# Shaping a minibinder against acylphosphatase

The target is acylphosphatase from Teratosphaeriaceae.

Target sequence: MSKRITYKVEGDVQGVNYRSFAVQKANGLNITGWAKNESDGTVGGEAQGDASSIDKFVEHLRMGPSAAKVSKVDHSDIETKNSDNGFER

Starting binder: MSLEERKRRVVRRVRETVERLARENPNVAEALEESLVDVFIFLRKELGMKLKDAWDLAQALRKFIARNAKKLSPEELKEKFIEELEKALKEWQ

The two are predicted to dock like this:
């Protein structure tokens, strides 16, 4: 069953290749969606895939790439989409 | 289950994960780096380790891999990685 989330990553997460990290992990899990730097210093986005893949994706977000210092990851379920073309940054 | 039993279970599961990933990727350093998210999950979920502590331990293991990948044989790197995890768990709590 497909699940879609919106997420927000707080911490020292901009300027550390966080979005490229998210793309890499999403592709490995067959997740579609997107990640963007936000003006408040966070990284936000959406992710869609099967529920177990989404759970693992969230753990990847919590760990982050080596240069990041992730303090918190919030996420909420949202309505699935049919229109994503892969996982975009 | 006692804390020491849970620690041994985590080490066993990490060893199983590393062996599986190393069969799929002959570059053992990459396989070990790939295992770190599973290590992070085991630390948080099976041991109840706080997010900060689990993150610090995973980063220490990542640094261990980076420092030793070119200096140790693939088998030594795997075994020393597990030993590094065991040392860290012995000192935790």
């Amino acid at each position: 069953m497909s699940k879609r989330i919106t997420y927000k990553v707080e911490g020292d997460v901009q300027g550390v290749n966080y979005r490229s990290f998210a793309v890499q992990k999403a592709n490995g899990l067959n997740i579609t969606g997107w990640a963007k730097n936000e003006s408040d210093g966070t990284v936000g986005g959406e992710a869609q895939g099967d529920a177990s893949s989404i759970d693992k994706f969230v753990e990847h977000l919590r760990m982050g790439p080596s240069a990041a210092k992730v303090s918190k990851v919030d996420h909420s379920d949202i309505e699935t989409k049919n229109s994503d073309n892969g996982f975009e940054r | 289950m006692s804390l020491e039993e849970r620690k041994r279970r985590v080490v066993r599961r990490v060893r199983e994960t590393v062996e599986r990933l190393a069969r799929e990727n002959p570059n053992v350093a990459e396989a070990l780096e790939e295992s770190l998210v599973d290590v992070f999950i085991f630390l948080r979920k099976e041991l109840g380790m706080k997010l900060k502590d689990a993150w610090d331990l995973a980063q220490a293991l990542r640094k261990f891999i980076a420092r030793n990948a070119k200096k140790l044989s693939p088998e030594e790197l795997k075994e020393k990685f597990i030993e590094e995890l065991e040392k860290a768990l012995k000192e935790w709590q």

Every structure and outcome here is predicted, and none rests on a binding measurement.

## Helix 2 and nearby helix 3 positions

Would you expect V37I to loosen this binder's hold on the target? No, it is predicted to tighten it. On binder helix 2, V37 rests against target E59 and H60. Isoleucine keeps both contacts and also reaches target K56 and M63, so its extra carbon probably fills spare room. This variant becomes the template, the best design so far, on which further swaps are made.

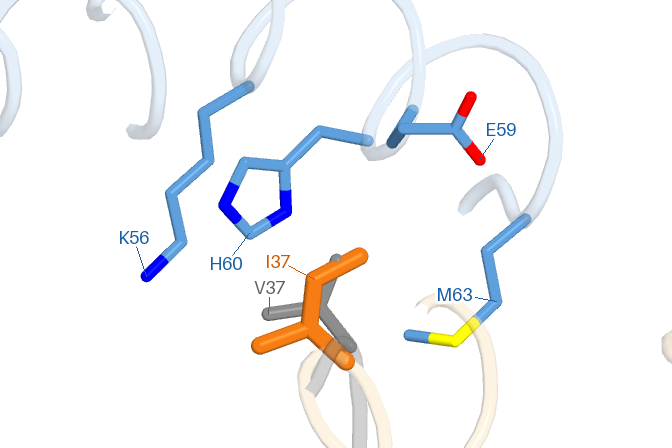
V37I, with the old side chain gray, the new one orange, and target K56, E59, H60 and M63 blue. Dashes in these pictures mark polar contacts in a single prediction; the text follows the consensus of the predictions, so the two can differ.

Would I37Q+K45R+A58V be a stronger or a weaker candidate for binding? Far weaker, the prediction suggests, with no reliable placement on the target. Glutamine puts a polar amide where I37 packs, while binder K45 and A58 only graze target E59 and M63, respectively. Losing the isoleucine is a plausible cause, but the swaps cannot be separated.

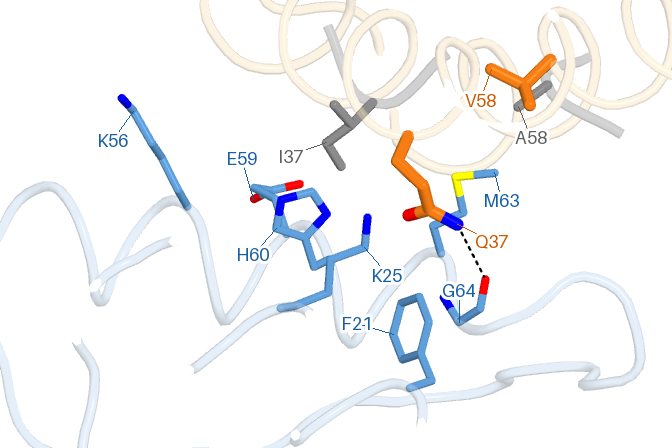
I37Q and A58V, with target residues including K56, E59, H60 and M63.

Would one anticipate L36Y+I37D+W55Y to bind less well than the template? Yes, far weaker binding is predicted, and the binder's position becomes uncertain. All three original side chains touch target M63, and W55 also hydrogen-bonds to its backbone. Adding hydroxyls and a charge may spoil this largely nonpolar cluster.

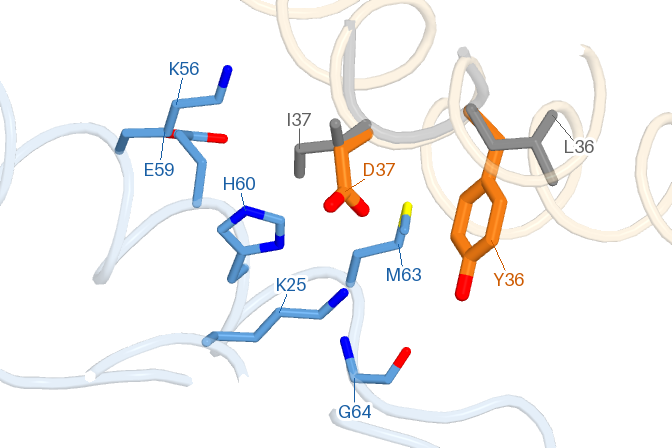
I37D and L36Y, overlaid on the template's pose near target E59, H60 and M63.

Would you expect L36W to loosen the hold? Yes, sharply in the model, which finds no convincing complex. Binder L36 lies against target M63, and a bulky indole may not fit the space that leucine occupies.

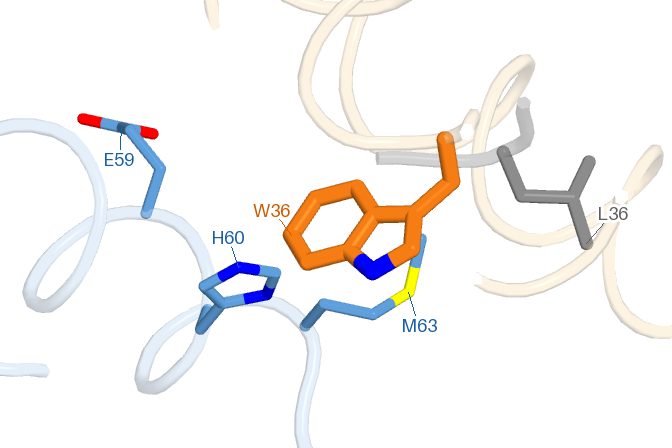
L36W beside target E59, H60 and M63.

Would K45N make a stronger or a weaker candidate? A much weaker one is predicted, with no settled binding arrangement. Binder K45 only brushes target E59, so direct contact hardly explains the loss. A long, positive side chain may matter near that acidic residue, and asparagine is short and neutral.

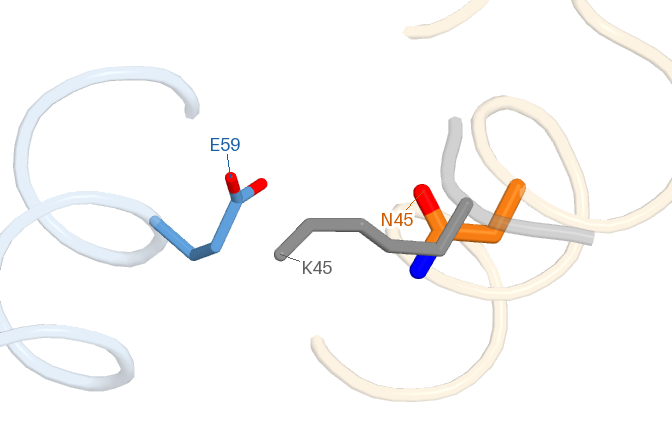
K45N beside target E59.

Should one anticipate poorer binding from L36F+F40H+R62K? Yes, computed binding is far poorer and the docking unreliable. In the template, binder L36 meets target M63, binder F40 meets target R62 and M63, and binder R62 meets target S66. The more polar histidine may cover the methionine badly, although any of these swaps could be responsible.

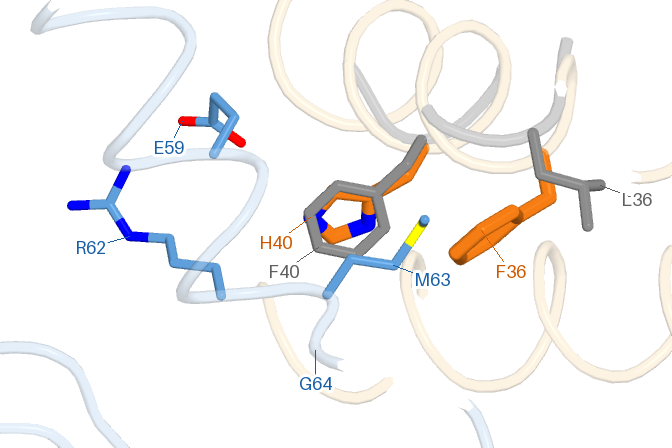
F40H and L36F, overlaid on the template's pose near target E59, R62 and M63.

Would you expect R62H to loosen the binder's grip? Yes, the predicted grip is much looser, with no clear bound position. From helix 3, binder R62 leans on S66 in a target loop. Histidine is shorter and mostly uncharged, and may be unable to bridge that gap.

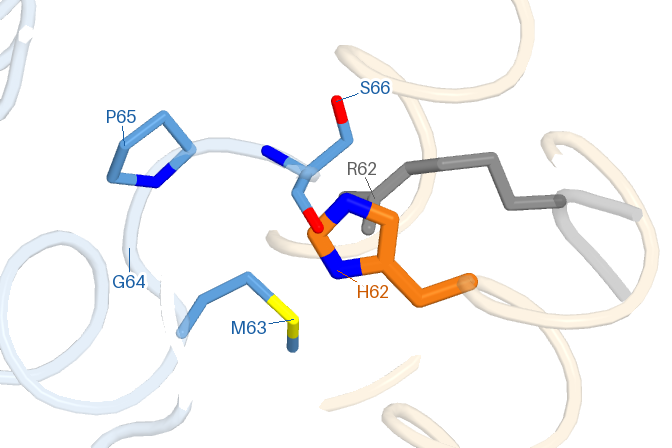
Binder R62H beside target M63, G64, P65 and S66.

Is D38V+K45R+A58S a stronger or a weaker candidate? Far weaker, according to a prediction that cannot place it with confidence. Valine removes the charge behind binder D38's salt bridge to target K56, whereas binder K45 and A58 make only glancing contacts. The lost bridge is a reasonable suspect, though it is not tested alone.

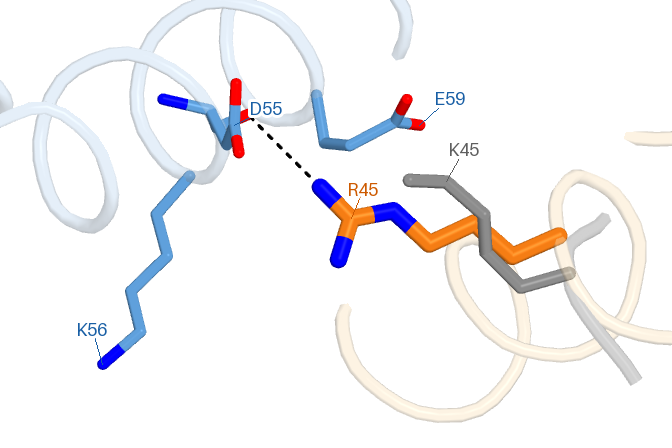
K45R beside target D55, K56 and E59.

Would one anticipate L51F to bind less well than the template? Yes, much less well in the model, with no dependable pose. On binder helix 3, L51 fits against target R62 and S71. Phenylalanine is also hydrophobic, so the trouble probably lies in its larger, rigid ring.

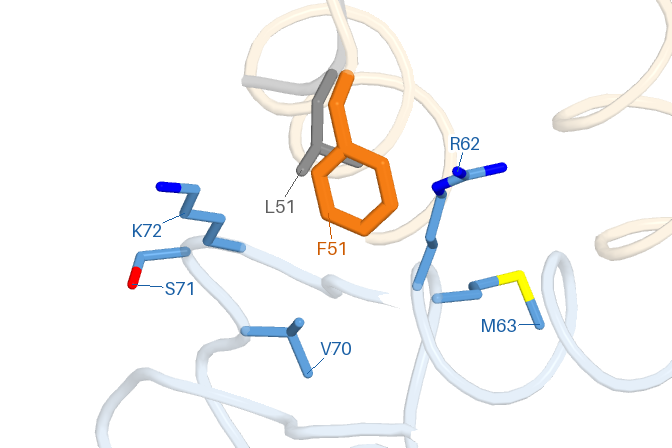
L51F, overlaid on the template's pose near target R62, V70 and S71.

## Helix 2 along the target's charged helix

Would you expect I37L+I41V+K70D to loosen the hold? Yes, the modelled hold weakens greatly, leaving the pose in doubt. Leucine moves the branch point of the well-packed binder I37, valine shortens binder I41 where it meets target E59, and K70D reverses a charge that has no steady target partner. Even conservative swaps may disturb a close fit, but the charge reversal could also contribute.

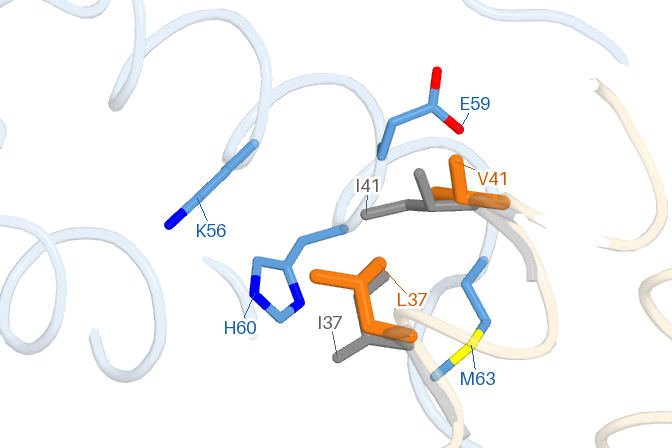
I37L and I41V beside target K56, E59, H60 and M63.

Would I37E be a stronger or a weaker candidate? Far weaker by prediction, and no trustworthy complex emerges. Glutamate might seem a partner for target K56, but binder I37 also touches target E59 and M63. A carboxylate there probably pays for both partial burial and a neighbouring negative charge.

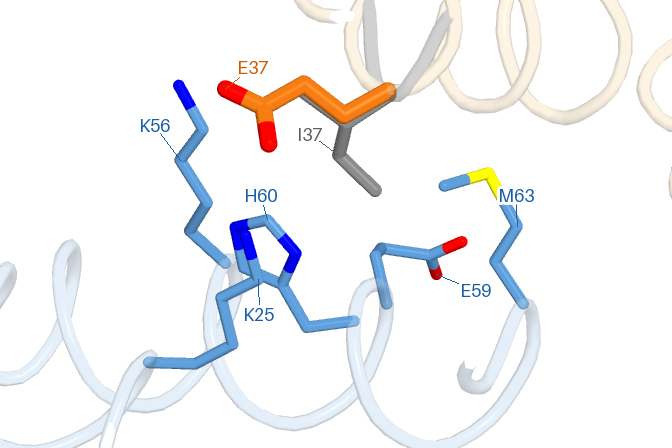
I37E, overlaid on the template's pose near target K56, E59, H60 and M63.

Would one anticipate S35T+F42A+K45R to bind less well than the template? No, better binding is predicted. Binder positions 35 and 42 have no steady target contact before or after. Where K45 only grazes target E59, R45 lies against it and forms salt bridges with both D55 and E59, despite the like charge of target R62 nearby. Binder R62 also gains a hydrogen bond to the backbone of target G64.

The new bridges are an appealing explanation, but K45R is never tested alone and also appears in two variants that fare badly. All three swaps pass into the new template.

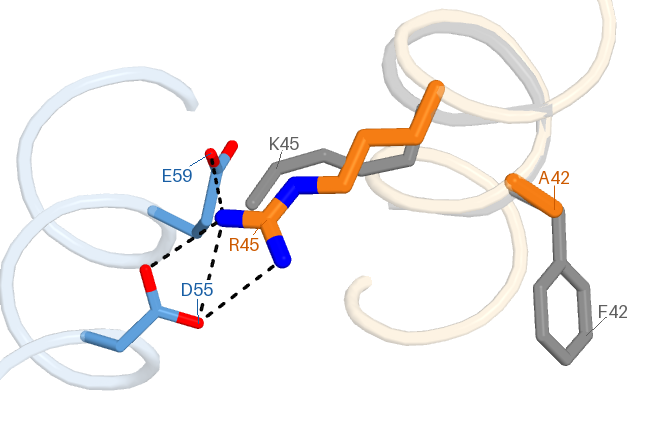
K45R and F42A, with target D55 and E59.

## Helix 3 along the target's loop and strand

Would you expect Q59I to loosen the hold? Yes, severely in the prediction, which yields no firm pose. Binder Q59 only skims target M63, P65, S66 and A68, so its contacts say little about why. A branched, nonpolar side chain may suit this loop edge less than a flexible amide.

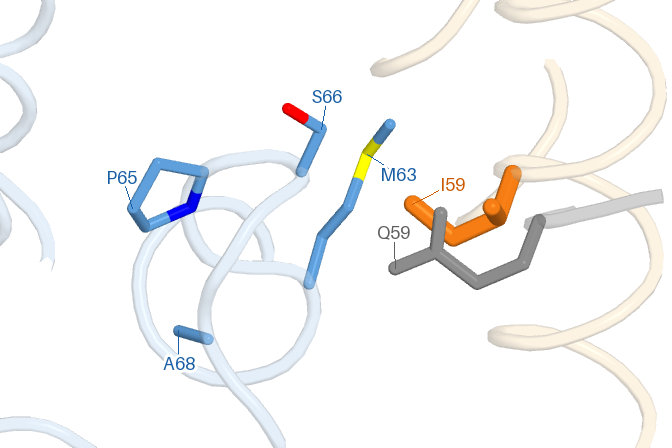
Q59I beside target M63, P65, S66 and A68.

Would W55R be a stronger or a weaker candidate? Far stronger, the prediction suggests. Arginine keeps tryptophan's packing against target M63 and K69, while the hydrogen bond moves from the backbone of target M63 to that of V70. Its long, flexible chain probably lets it pack and still reach the strand.

Elsewhere, binder L51 gains packing against target R62, and binder Q59 against target S66. Binder L36 eases off target M63, and binder R62 gives up its hydrogen bond to target G64 and its packing against S66. This variant becomes the template.

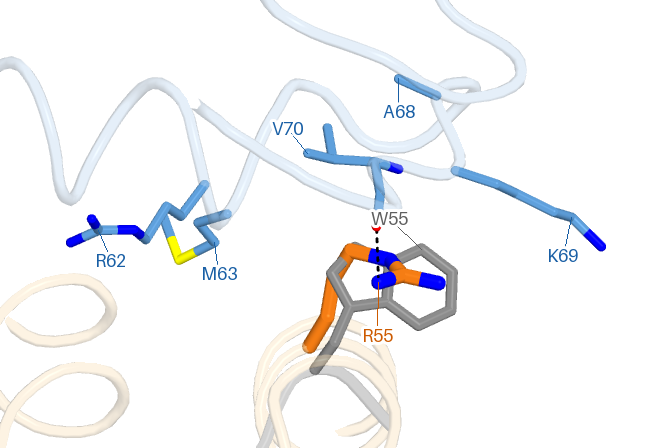
W55R beside target R62, M63, A68, K69 and V70.

## Around target E59 and M63

Should one anticipate poorer binding from I41W? Yes, far poorer binding is computed, without a credible docked arrangement. Binder I41 sits against target E59, which also pairs with binder R44 and R45. Tryptophan may crowd those salt bridges.

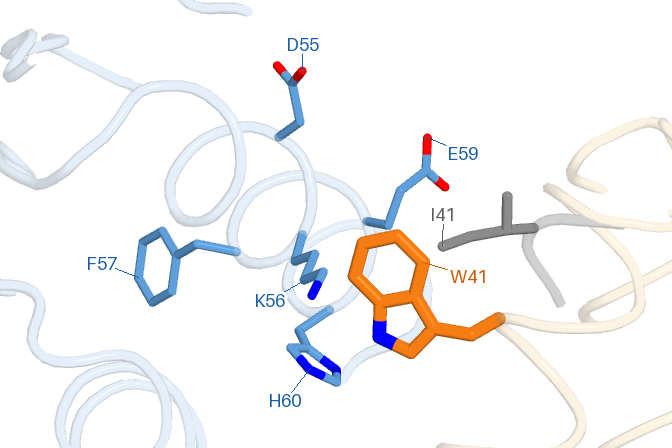
I41W beside target D55, K56, E59 and H60.

Would you expect I41E+R44Q+R62G to loosen the hold? Yes, the predicted hold is far looser and the pose unresolved. I41E puts an acid beside target E59, R44Q removes one of that residue's salt-bridge partners, and glycine at binder position 62 may destabilize helix 3. Each could contribute.

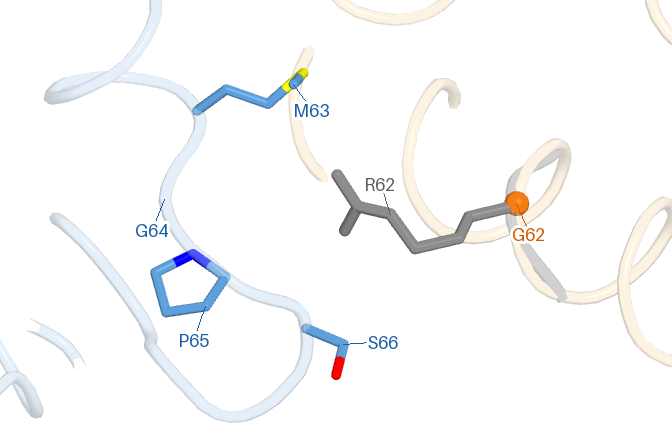
Binder R62G, overlaid on the template's pose near target M63, G64, P65 and S66.

Is L36I a stronger or a weaker candidate? Neither, as predicted binding is about the same. Isoleucine restores packing against target M63, which binder L36 now scarcely reaches. Binder R55 meanwhile trades its hydrogen bond to the backbone of target V70 for bonds to those of M63 and A68. These shifts bring no clear advantage, and the template keeps L36.

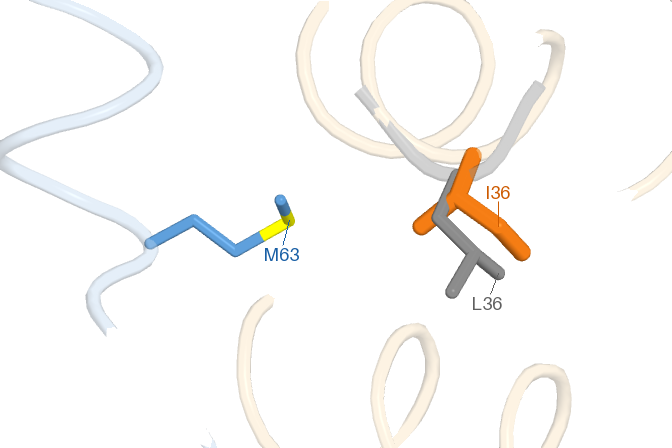
L36I beside target M63.

Would one anticipate R55K to bind less well than the template? Yes, weaker binding is predicted. Lysine still lies against target M63 and hydrogen-bonds to the backbones of M63, P65 and A68, but it loses the packing against target K69 and the bond to V70. Positive charge alone seems insufficient, and arginine's reach and broad, flat tip may be what counts.

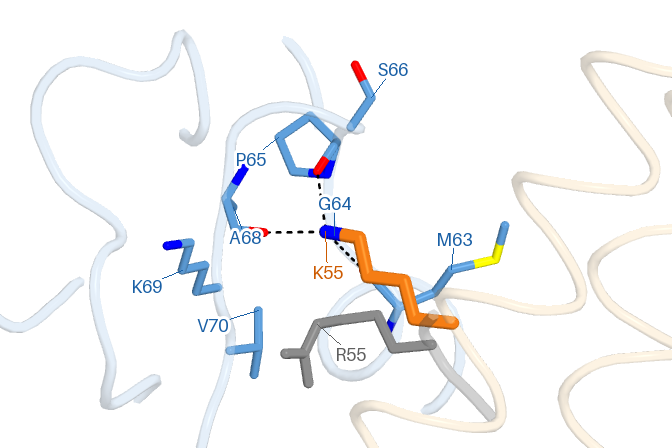
R55K beside target M63, P65, A68, K69 and V70.

## The interface as a whole

The best design carries S35T+V37I+F42A+K45R+W55R. It has a confidently modelled interface and is predicted to bind far better than the starting binder.

Final binder: MSLEERKRRVVRRVRETVERLARENPNVAEALEETLIDVFIALRRELGMKLKDARDLAQALRKFIARNAKKLSPEELKEKFIEELEKALKEWQ

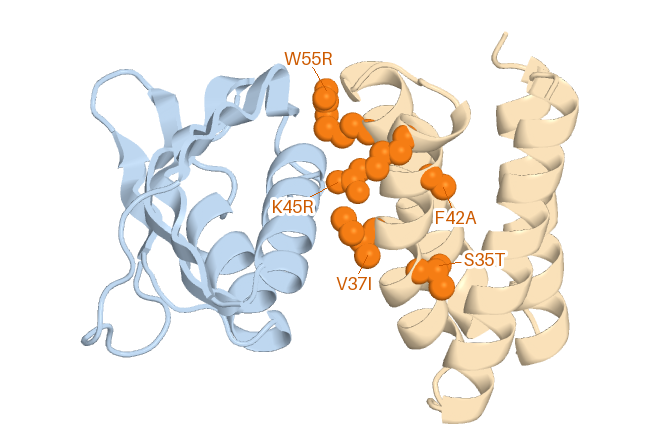
The final complex, with the target pale blue, the binder pale orange, and side chains that differ from the start as orange spheres.

Along the target's helix, the predictions favor closely fitted nonpolar side chains from the binder: I37 against target K56, E59, H60 and M63, F40 against target R62 and M63, and I41 against target E59. Complementary charges flank them, with binder D38 pairing with target K56, binder R44 with target E59, and binder R45 with target D55 and E59.

On binder helix 3, they favor arginine over tryptophan or lysine at position 55, where it spans target M63, K69 and the V70 backbone. Binder L51 supports it against target R62 and S71, and binder Q59 against target S66.

The predictions argue against larger aromatic rings at binder positions 36, 41 and 51, an acid at 37, asparagine at 45, isoleucine at 59 and histidine at 62. They also counsel care at the rim, where a side chain that hardly touches the target can still be costly to replace.